The binder covered a largely nonpolar surface of adenylate cyclase from Planctomycetia, where a helix lies beside several strands, bordered by loops that offer backbone groups and charged side chains. All structures and binding outcomes described here were computed, not measured.

Target sequence: MTAPAHWHSNIEIKARLRDLPAAREVAEAVMTSRLAEQWQRDTYFECRQGRLKLREINDEQAELIAYERADAGHSRASWYTITPIADPESFRAAMTSALGVRVTVEKQRAIYLYHNVRIHLDEVAELGSYLEFEAVLGEDIPPSQGHEQVAMLRQKFAISDEDVVAVSYADLLLEK

Starting binder, a 79-residue minibinder: MSMTPEDFFDLLEEILRIQRAGGRDAVRFFSDDPNDEYPLEAGNAEAIFEIIFYVNFMPSEFSDEEFARYERLLEEAAR

Computed backbone of the complex, before any changes:
Amino acid sequence: MTAPAHWHSNIEIKARLRDLPAAREVAEAVMTSRLAEQWQRDTYFECRQGRLKLREINDEQAELIAYERADAGHSRASWYTITPIADPESFRAAMTSALGVRVTVEKQRAIYLYHNVRIHLDEVAELGSYLEFEAVLGEDIPPSQGHEQVAMLRQKFAISDEDVVAVSYADLLLEK
Amino acid sequence: MSMTPEDFFDLLEEILRIQRAGGRDAVRFFSDDPNDEYPLEAGNAEAIFEIIFYVNFMPSEFSDEEFARYERLLEEAAR
């Protein structure tokens, strides 16, 4: 019996934003395209290994996301998978009853692309504003290029080392 | 916080009922990349079952009879 095998290779950074409107102006100036504006609710369920969450998007669609957390200092997640859910309200109730909820993360997310880099501007309930870069790697995009792209974008958004966050929004909420 | 095998089977039967009420037609996957399509059919419940089993159990925690029950549910989910 094997873990689900569907996975992506990314270079990621998360940072606290002090001026979301200014960051939006930078994103719009640098983007190659605008993908979406979404309200997201991530319900993280209790589980014994890996992470399991239901992501609901705009009250219109939902997906069950399972993955193993990448260790600090490692470049890639071991695996993750995404499965669409047709009836999120009923599904959330069943999963909550059986597993329990560890934490719920709610955010408004603007998604831009700079080539292969996803730029997320987030307003996260109870946490404030954040930025994420996710450089998607592939056959034509080696890790070094992804690191260079993230470094360039970090400079354009004026992200300082003290703003960088090494943990997930779920972790930040659980620490409060 | 430990889910028992019986709690697991109760959950799987509920999930099967939920997914069947939504039909067996492909469920369009909406990623943050609008060009991605994941048309899912009857196998969607199977994927969910495998995920829930993986995150909650070690195989040694199931008897042969419980594995047989699980396999029958997977087969039913595939129909």

The binder's first helix lay along the target's helix, from Ser90 to Ala98. Its second helix crossed target Leu64, Phe91 and Met95 and ended at the target loop spanning Cys47 to Gln49. Each mutant carried three mutations in the binder and was compared with the parent, the best design up to that point.

When tyrosine in place of Phe29 and tryptophan in place of both Phe30 and Phe53 were introduced, predicted binding declined sharply. Phe29 had rested against target Glu63 and Pro84, Phe53 had met target Met1, and Phe30 had made little contact. The larger rings may have been hard to accommodate, but the mutant could not be placed reliably on the target.

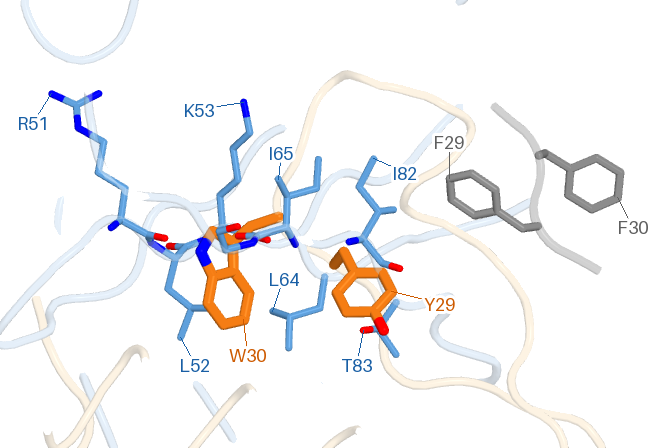
Tryptophan at 30 and tyrosine at 29, overlaid on the parent's pose near target Leu64 and Ile82, with old side chains gray, new ones orange and target residues blue. Throughout, dashed lines are the polar contacts of just the one model drawn; only those that persist from model to model count as bonds in the text.

Incorporating alanine in place of Val27, arginine in place of Tyr38 and glutamate in place of Val55 greatly reduced predicted affinity, leaving no dependable model. Val27 and Tyr38 had been peripheral, whereas Val55 had touched target Cys47 and formed backbone hydrogen bonds with target Arg48 and Gln49. Shielding a charge from water there would probably be costly.

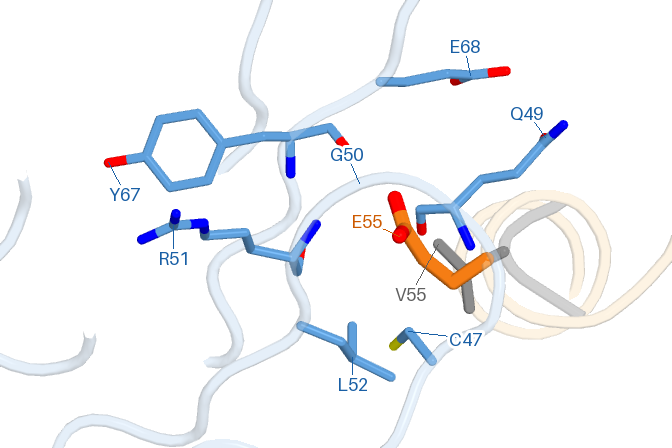
Glutamate at 55 near target Cys47, Gln49 and Leu52.

With isoleucine in place of Val27, glutamine in place of Ile48 and alanine in place of Val55, the binder was predicted to grip far worse, and its position became uncertain. Ile48 had nestled among target Leu64, Thr83, Ile85 and Phe91, a mostly oily setting with little to offer an amide. Alanine also removed bulk beside target Cys47.

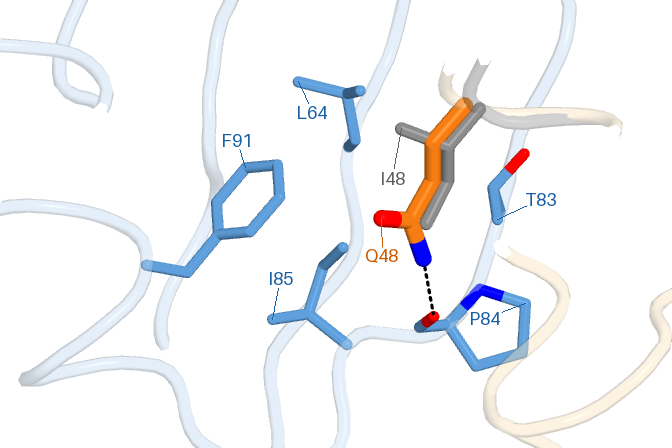
Glutamine at 48 among target Leu64, Ile85 and Phe91.

When glutamate in place of Ile18, phenylalanine in place of Asn44 and leucine in place of Phe67 were introduced, modeled binding fell steeply, with no trustworthy complex. Ile18 had leaned on target Ser90, and Asn44 had hydrogen-bonded to the backbone of target Pro84, which phenylalanine's ring cannot do. Phe67 had lain outside the interface.

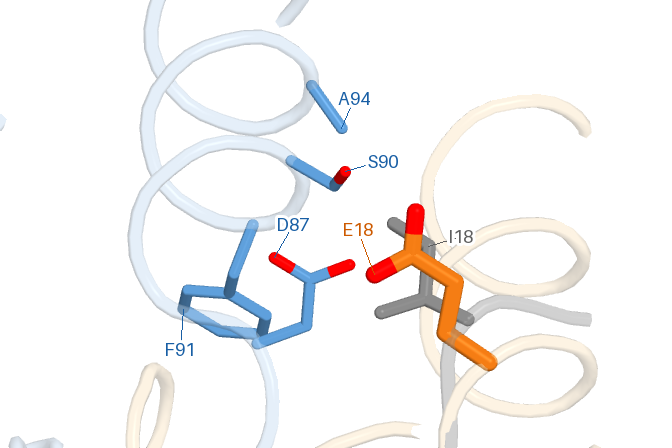
Glutamate at 18, overlaid on the parent's pose near target Ser90 and Phe91.

Incorporating leucine in place of Asn56, aspartate in place of Glu61 and tryptophan in place of Phe67 boosted predicted affinity, and this mutant became the parent. At the end of the second helix, position 56 traded a backbone hydrogen bond to target Arg48 for nonpolar contact with target Leu99. Asp61 preserved the salt bridge to Arg48, Trp67 stayed off the target, and binder Tyr38 gained a hydrogen bond to target Glu63. Extending the hydrophobic patch plausibly helped, though no mutation was tested alone.

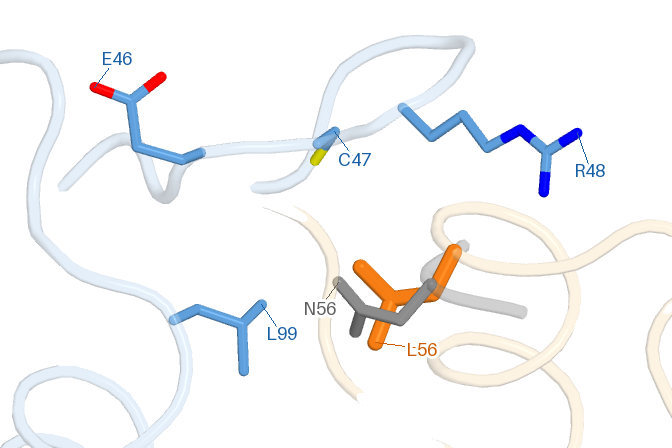
Leucine at 56 beside target Cys47, Arg48 and Leu99.

With isoleucine in place of Asn44, threonine in place of Ile51 and asparagine in place of Val55, the predicted grip was worse. Position 44 lost the parent's hydrogen bond to target Thr83, and the smaller Thr51 only grazed target Leu64 and Thr81, where isoleucine had fitted snugly. Asn55 added a hydrogen bond to the backbone of target Gln49, but the binder shifted and lost polar contacts elsewhere.

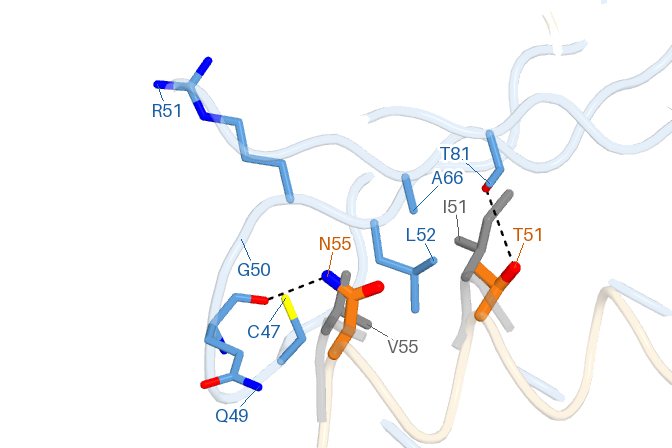
Asparagine at 55 and threonine at 51 near target Gln49, Leu52 and Thr81.

When isoleucine in place of Asp33, glutamine in place of Asn44 and leucine in place of Ile48 were introduced, computed binding declined markedly. Leu48 kept isoleucine's neighbors. However, loop position 33 gave up its salt bridge to target Arg118, and Gln44 touched target Pro84 without bonding to Thr83, suggesting that an amide's reach mattered here.

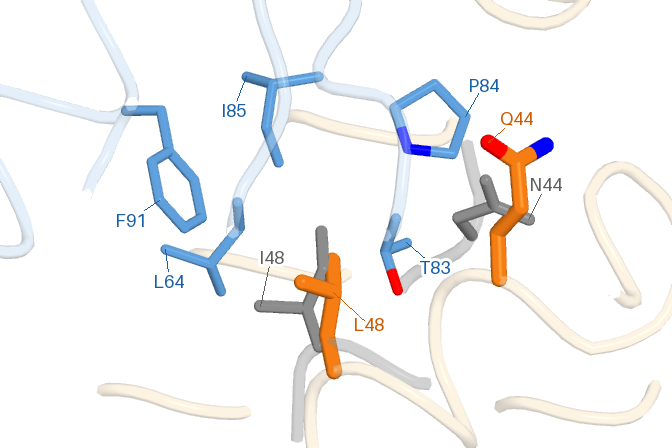
Leucine at 48 and glutamine at 44 near target Thr83, Pro84 and Phe91.

Incorporating aspartate in place of Asn44, arginine in place of Tyr54 and glutamate in place of Asp61 reduced predicted affinity. Tyr54 had lain against target Ala3 and Trp7 while hydrogen-bonding to Glu68. Arginine formed a salt bridge with Glu68 and reached target Trp79, but abandoned the ring's nonpolar partners. Asp44 lost the bond to target Thr83, while Glu61 still paired with target Arg48.

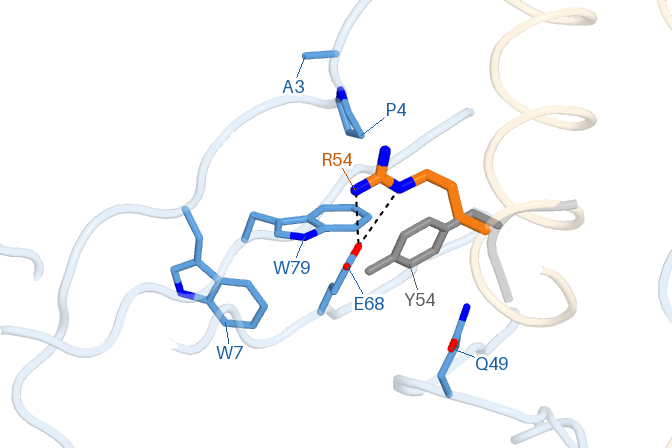
Arginine at 54 among target Trp7, Glu68 and Trp79.

With phenylalanine in place of both Gln19 and Glu50 and arginine in place of Val55, the binder was expected to grip much worse. Yet all three gained target contacts: Phe19 with Ile85 and Phe91, Phe50 with Met1, and Arg55 through a salt bridge to Glu68. The binder moved and lost its links to target Arg118 and Glu63, so the added bulk may have displaced it.

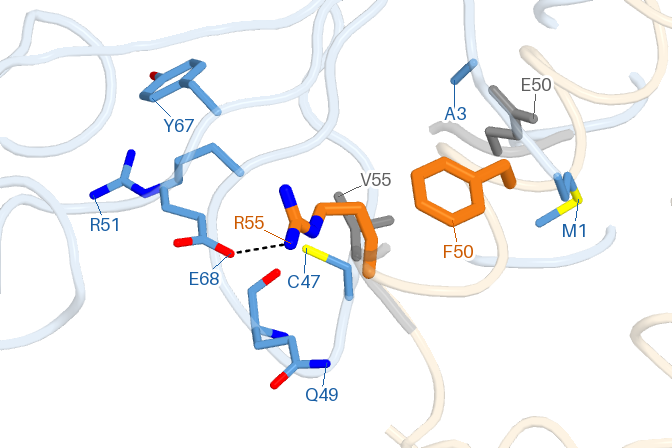
Arginine at 55 and phenylalanine at 50 near target Met1, Cys47 and Glu68.

When valine in place of Gln19, serine in place of Asp36 and alanine in place of Ile48 were introduced, predicted binding dropped heavily, and no credible arrangement emerged. Gln19 had been marginal, but serine removed Asp36's charge pairing with target Arg118, and alanine probably left a hollow between target Leu64, Ile85 and Phe91.

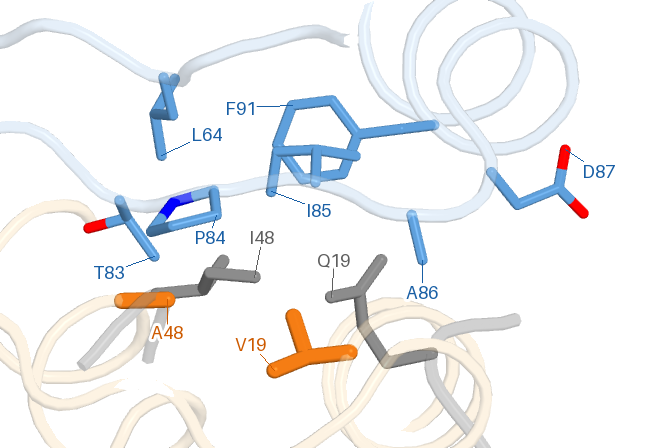
Alanine at 48 and valine at 19 near target Leu64, Ile85 and Phe91.

Incorporating proline in place of Asp33, aspartate in place of Asn35 and arginine in place of Ala47 left predicted affinity about the same, and the parent was retained. Arg47 reached target His6 and hydrogen-bonded to Thr81, where alanine had only brushed Thr83. Positions 33 and 35 lost their hold on target Arg118 and Val136, but binder Asp32 took over the salt bridge. Gains and losses may have canceled.

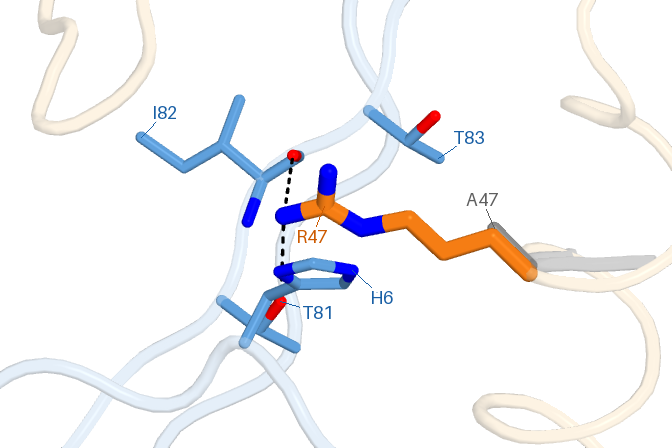
Arginine at 47 beside target His6, Thr81 and Thr83.

With valine in place of Ile18, leucine in place of Ile51 and isoleucine in place of Phe57, the modeled grip was far worse, and the binding mode was unresolved. Ile18 had met target Ser90, Ile51 had met target Leu64 and Thr81, and Phe57 had skimmed target Arg48 and Gln49. All three stayed hydrophobic, hinting that shape mattered too.

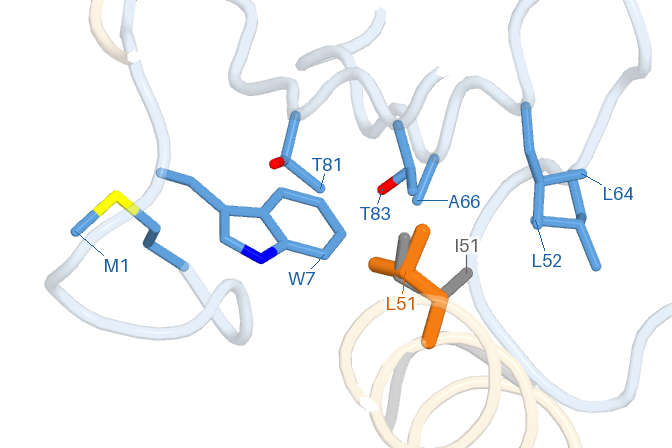
Leucine at 51 near target Leu52, Leu64 and Thr81.

When glutamate in place of Gln19, arginine in place of Phe30 and leucine in place of Ile52 were introduced, predicted binding improved, making this mutant the parent. Leu52 kept isoleucine's contact with target Met95, Glu19 and Arg30 stayed at the fringe, and binder Leu56 now also touched target Cys47. These small differences did not clearly explain the gain, although exposed edges generally suit charged residues.

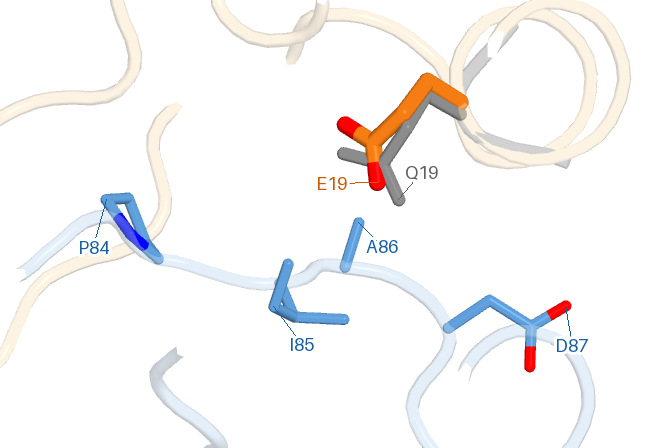
Glutamate at 19 beside target Ile85 and Ala86.

Incorporating glutamine in place of Glu19, glutamate in place of Val27 and phenylalanine in place of Ala47 scarcely altered computed affinity, so the parent stood. Positions 19 and 27 still made little or no contact. Phe47 spread over target His6, Thr81 and Thr83, but as with arginine earlier, filling this space brought no net benefit.

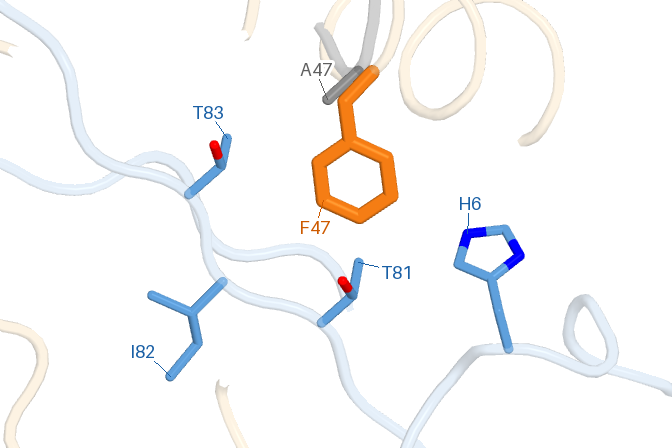
Phenylalanine at 47 against target His6, Thr81 and Thr83.

With tyrosine in place of Glu19, leucine in place of Asp36 and lysine in place of Ile51, the binder was predicted to grip worse. Tyr19 hydrogen-bonded to the target backbone at Pro84 and Ala86, Lys51 bonded to target Thr81 and Thr83, and position 36 remained out of contact. The binder shifted, however, pulling its Ile48 off target Leu64. The new bonds perhaps failed to repay burying a charge.

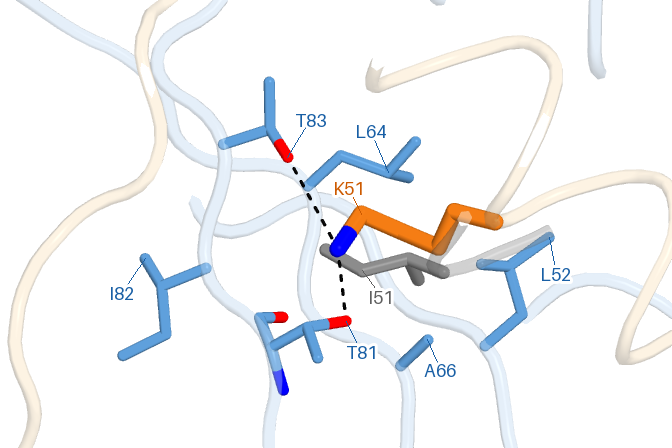
Lysine at 51 among target Leu64, Thr81 and Thr83.

When lysine in place of Ala47, tryptophan in place of Ile48 and glutamate in place of Asp61 were introduced, expected binding declined severely, with no convincing fit. Position 47 had tolerated large residues, and glutamate at 61 had previously reached target Arg48. Suspicion therefore fell on tryptophan, probably too large for the space beside target Leu64 and Phe91.

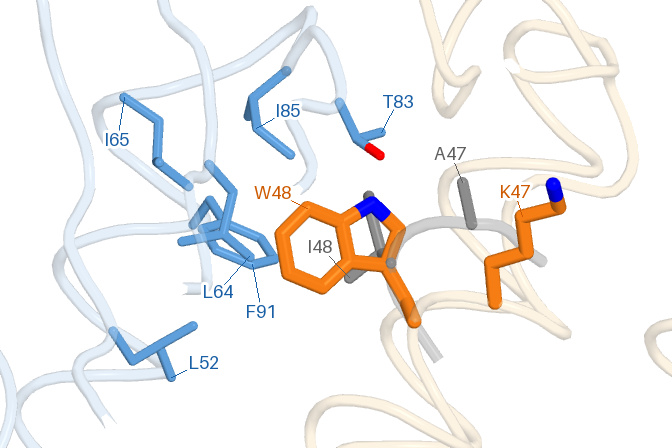
Tryptophan at 48 and lysine at 47 near target Leu64, Thr83 and Phe91.

Incorporating phenylalanine in place of Met3, methionine in place of Leu11 and phenylalanine in place of Glu14 cut predicted affinity sharply. Along the target's helix, Phe3 still met Ala98 and Leu99, and Phe14 still met Ala94, while Met11 kept Ala98 but lost Ala94. That modest change did not readily account for so large a drop.

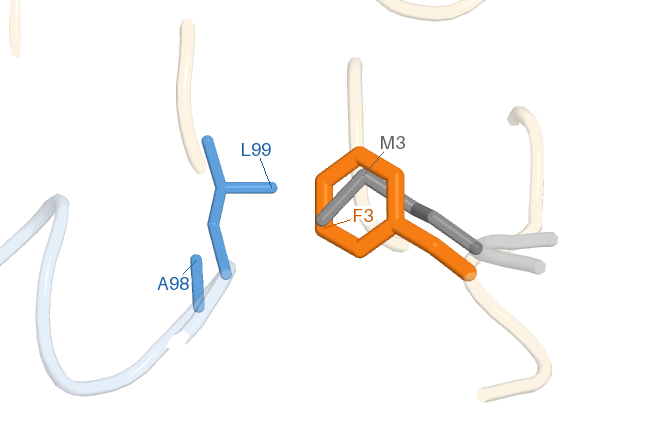
Phenylalanine at 3 beside target Ala98 and Leu99.

With tyrosine in place of Leu11, glutamate in place of Arg28 and glycine in place of Asp32, the computed grip was far worse, and the placement was doubtful. The two loop residues had made little or no contact. Leu11 had fitted against target Ala94 and Ala98, where tyrosine may have been too bulky.

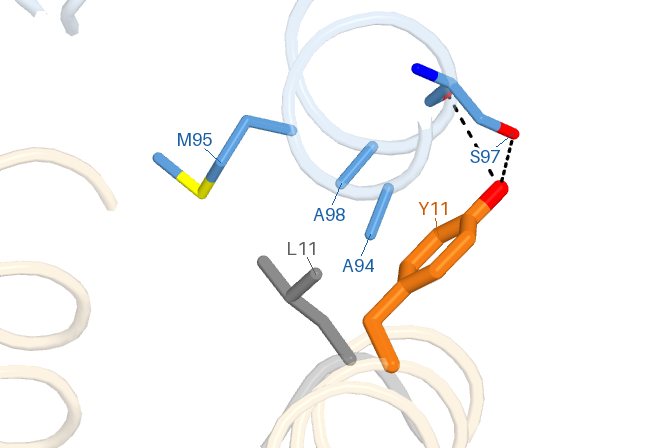
Tyrosine at 11 near target Ala94, Met95 and Ala98.

The best design overall carried Glu19, Arg30, Leu52, Leu56, Asp61 and Trp67. Its interface was modeled with confidence, and it was predicted to bind far better than the starting binder.

Final sequence: MSMTPEDFFDLLEEILRIERAGGRDAVRFRSDDPNDEYPLEAGNAEAIFEILFYVLFMPSDFSDEEWARYERLLEEAAR

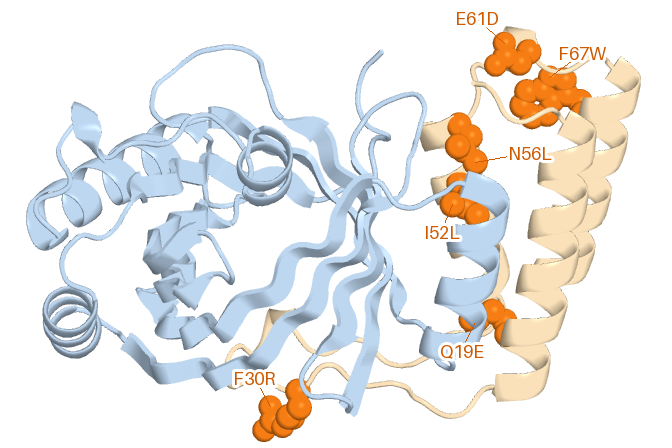
The final complex, with the target pale blue, the binder pale orange and side chains that differ from the start as orange spheres.

Because mutations came in groups, the lessons for single positions remained inferences. The predictions favored medium-sized aliphatic side chains at the binder's core: Ile48 against target Leu64, Ile85 and Phe91, Ile51 against Leu64 and Thr81, Leu52 against Met95, Val55 against Cys47, and Leu56 against Cys47 and Leu99. They likewise favored keeping binder Leu11 and Ile18 along the target's helix.

Around that core, they favored binder Asn44 bonding to target Thr83 and Pro84, the ring and hydroxyl of binder Tyr54 against target Trp7 and Glu68, backbone hydrogen bonds to the target's Arg48 and Gln49, and an acid at binder position 61 facing Arg48. Binder position 47 accepted varied side chains. The changes to avoid were charges, cavities or large rings in the aliphatic core, and new contacts that came with a shift of the whole binder.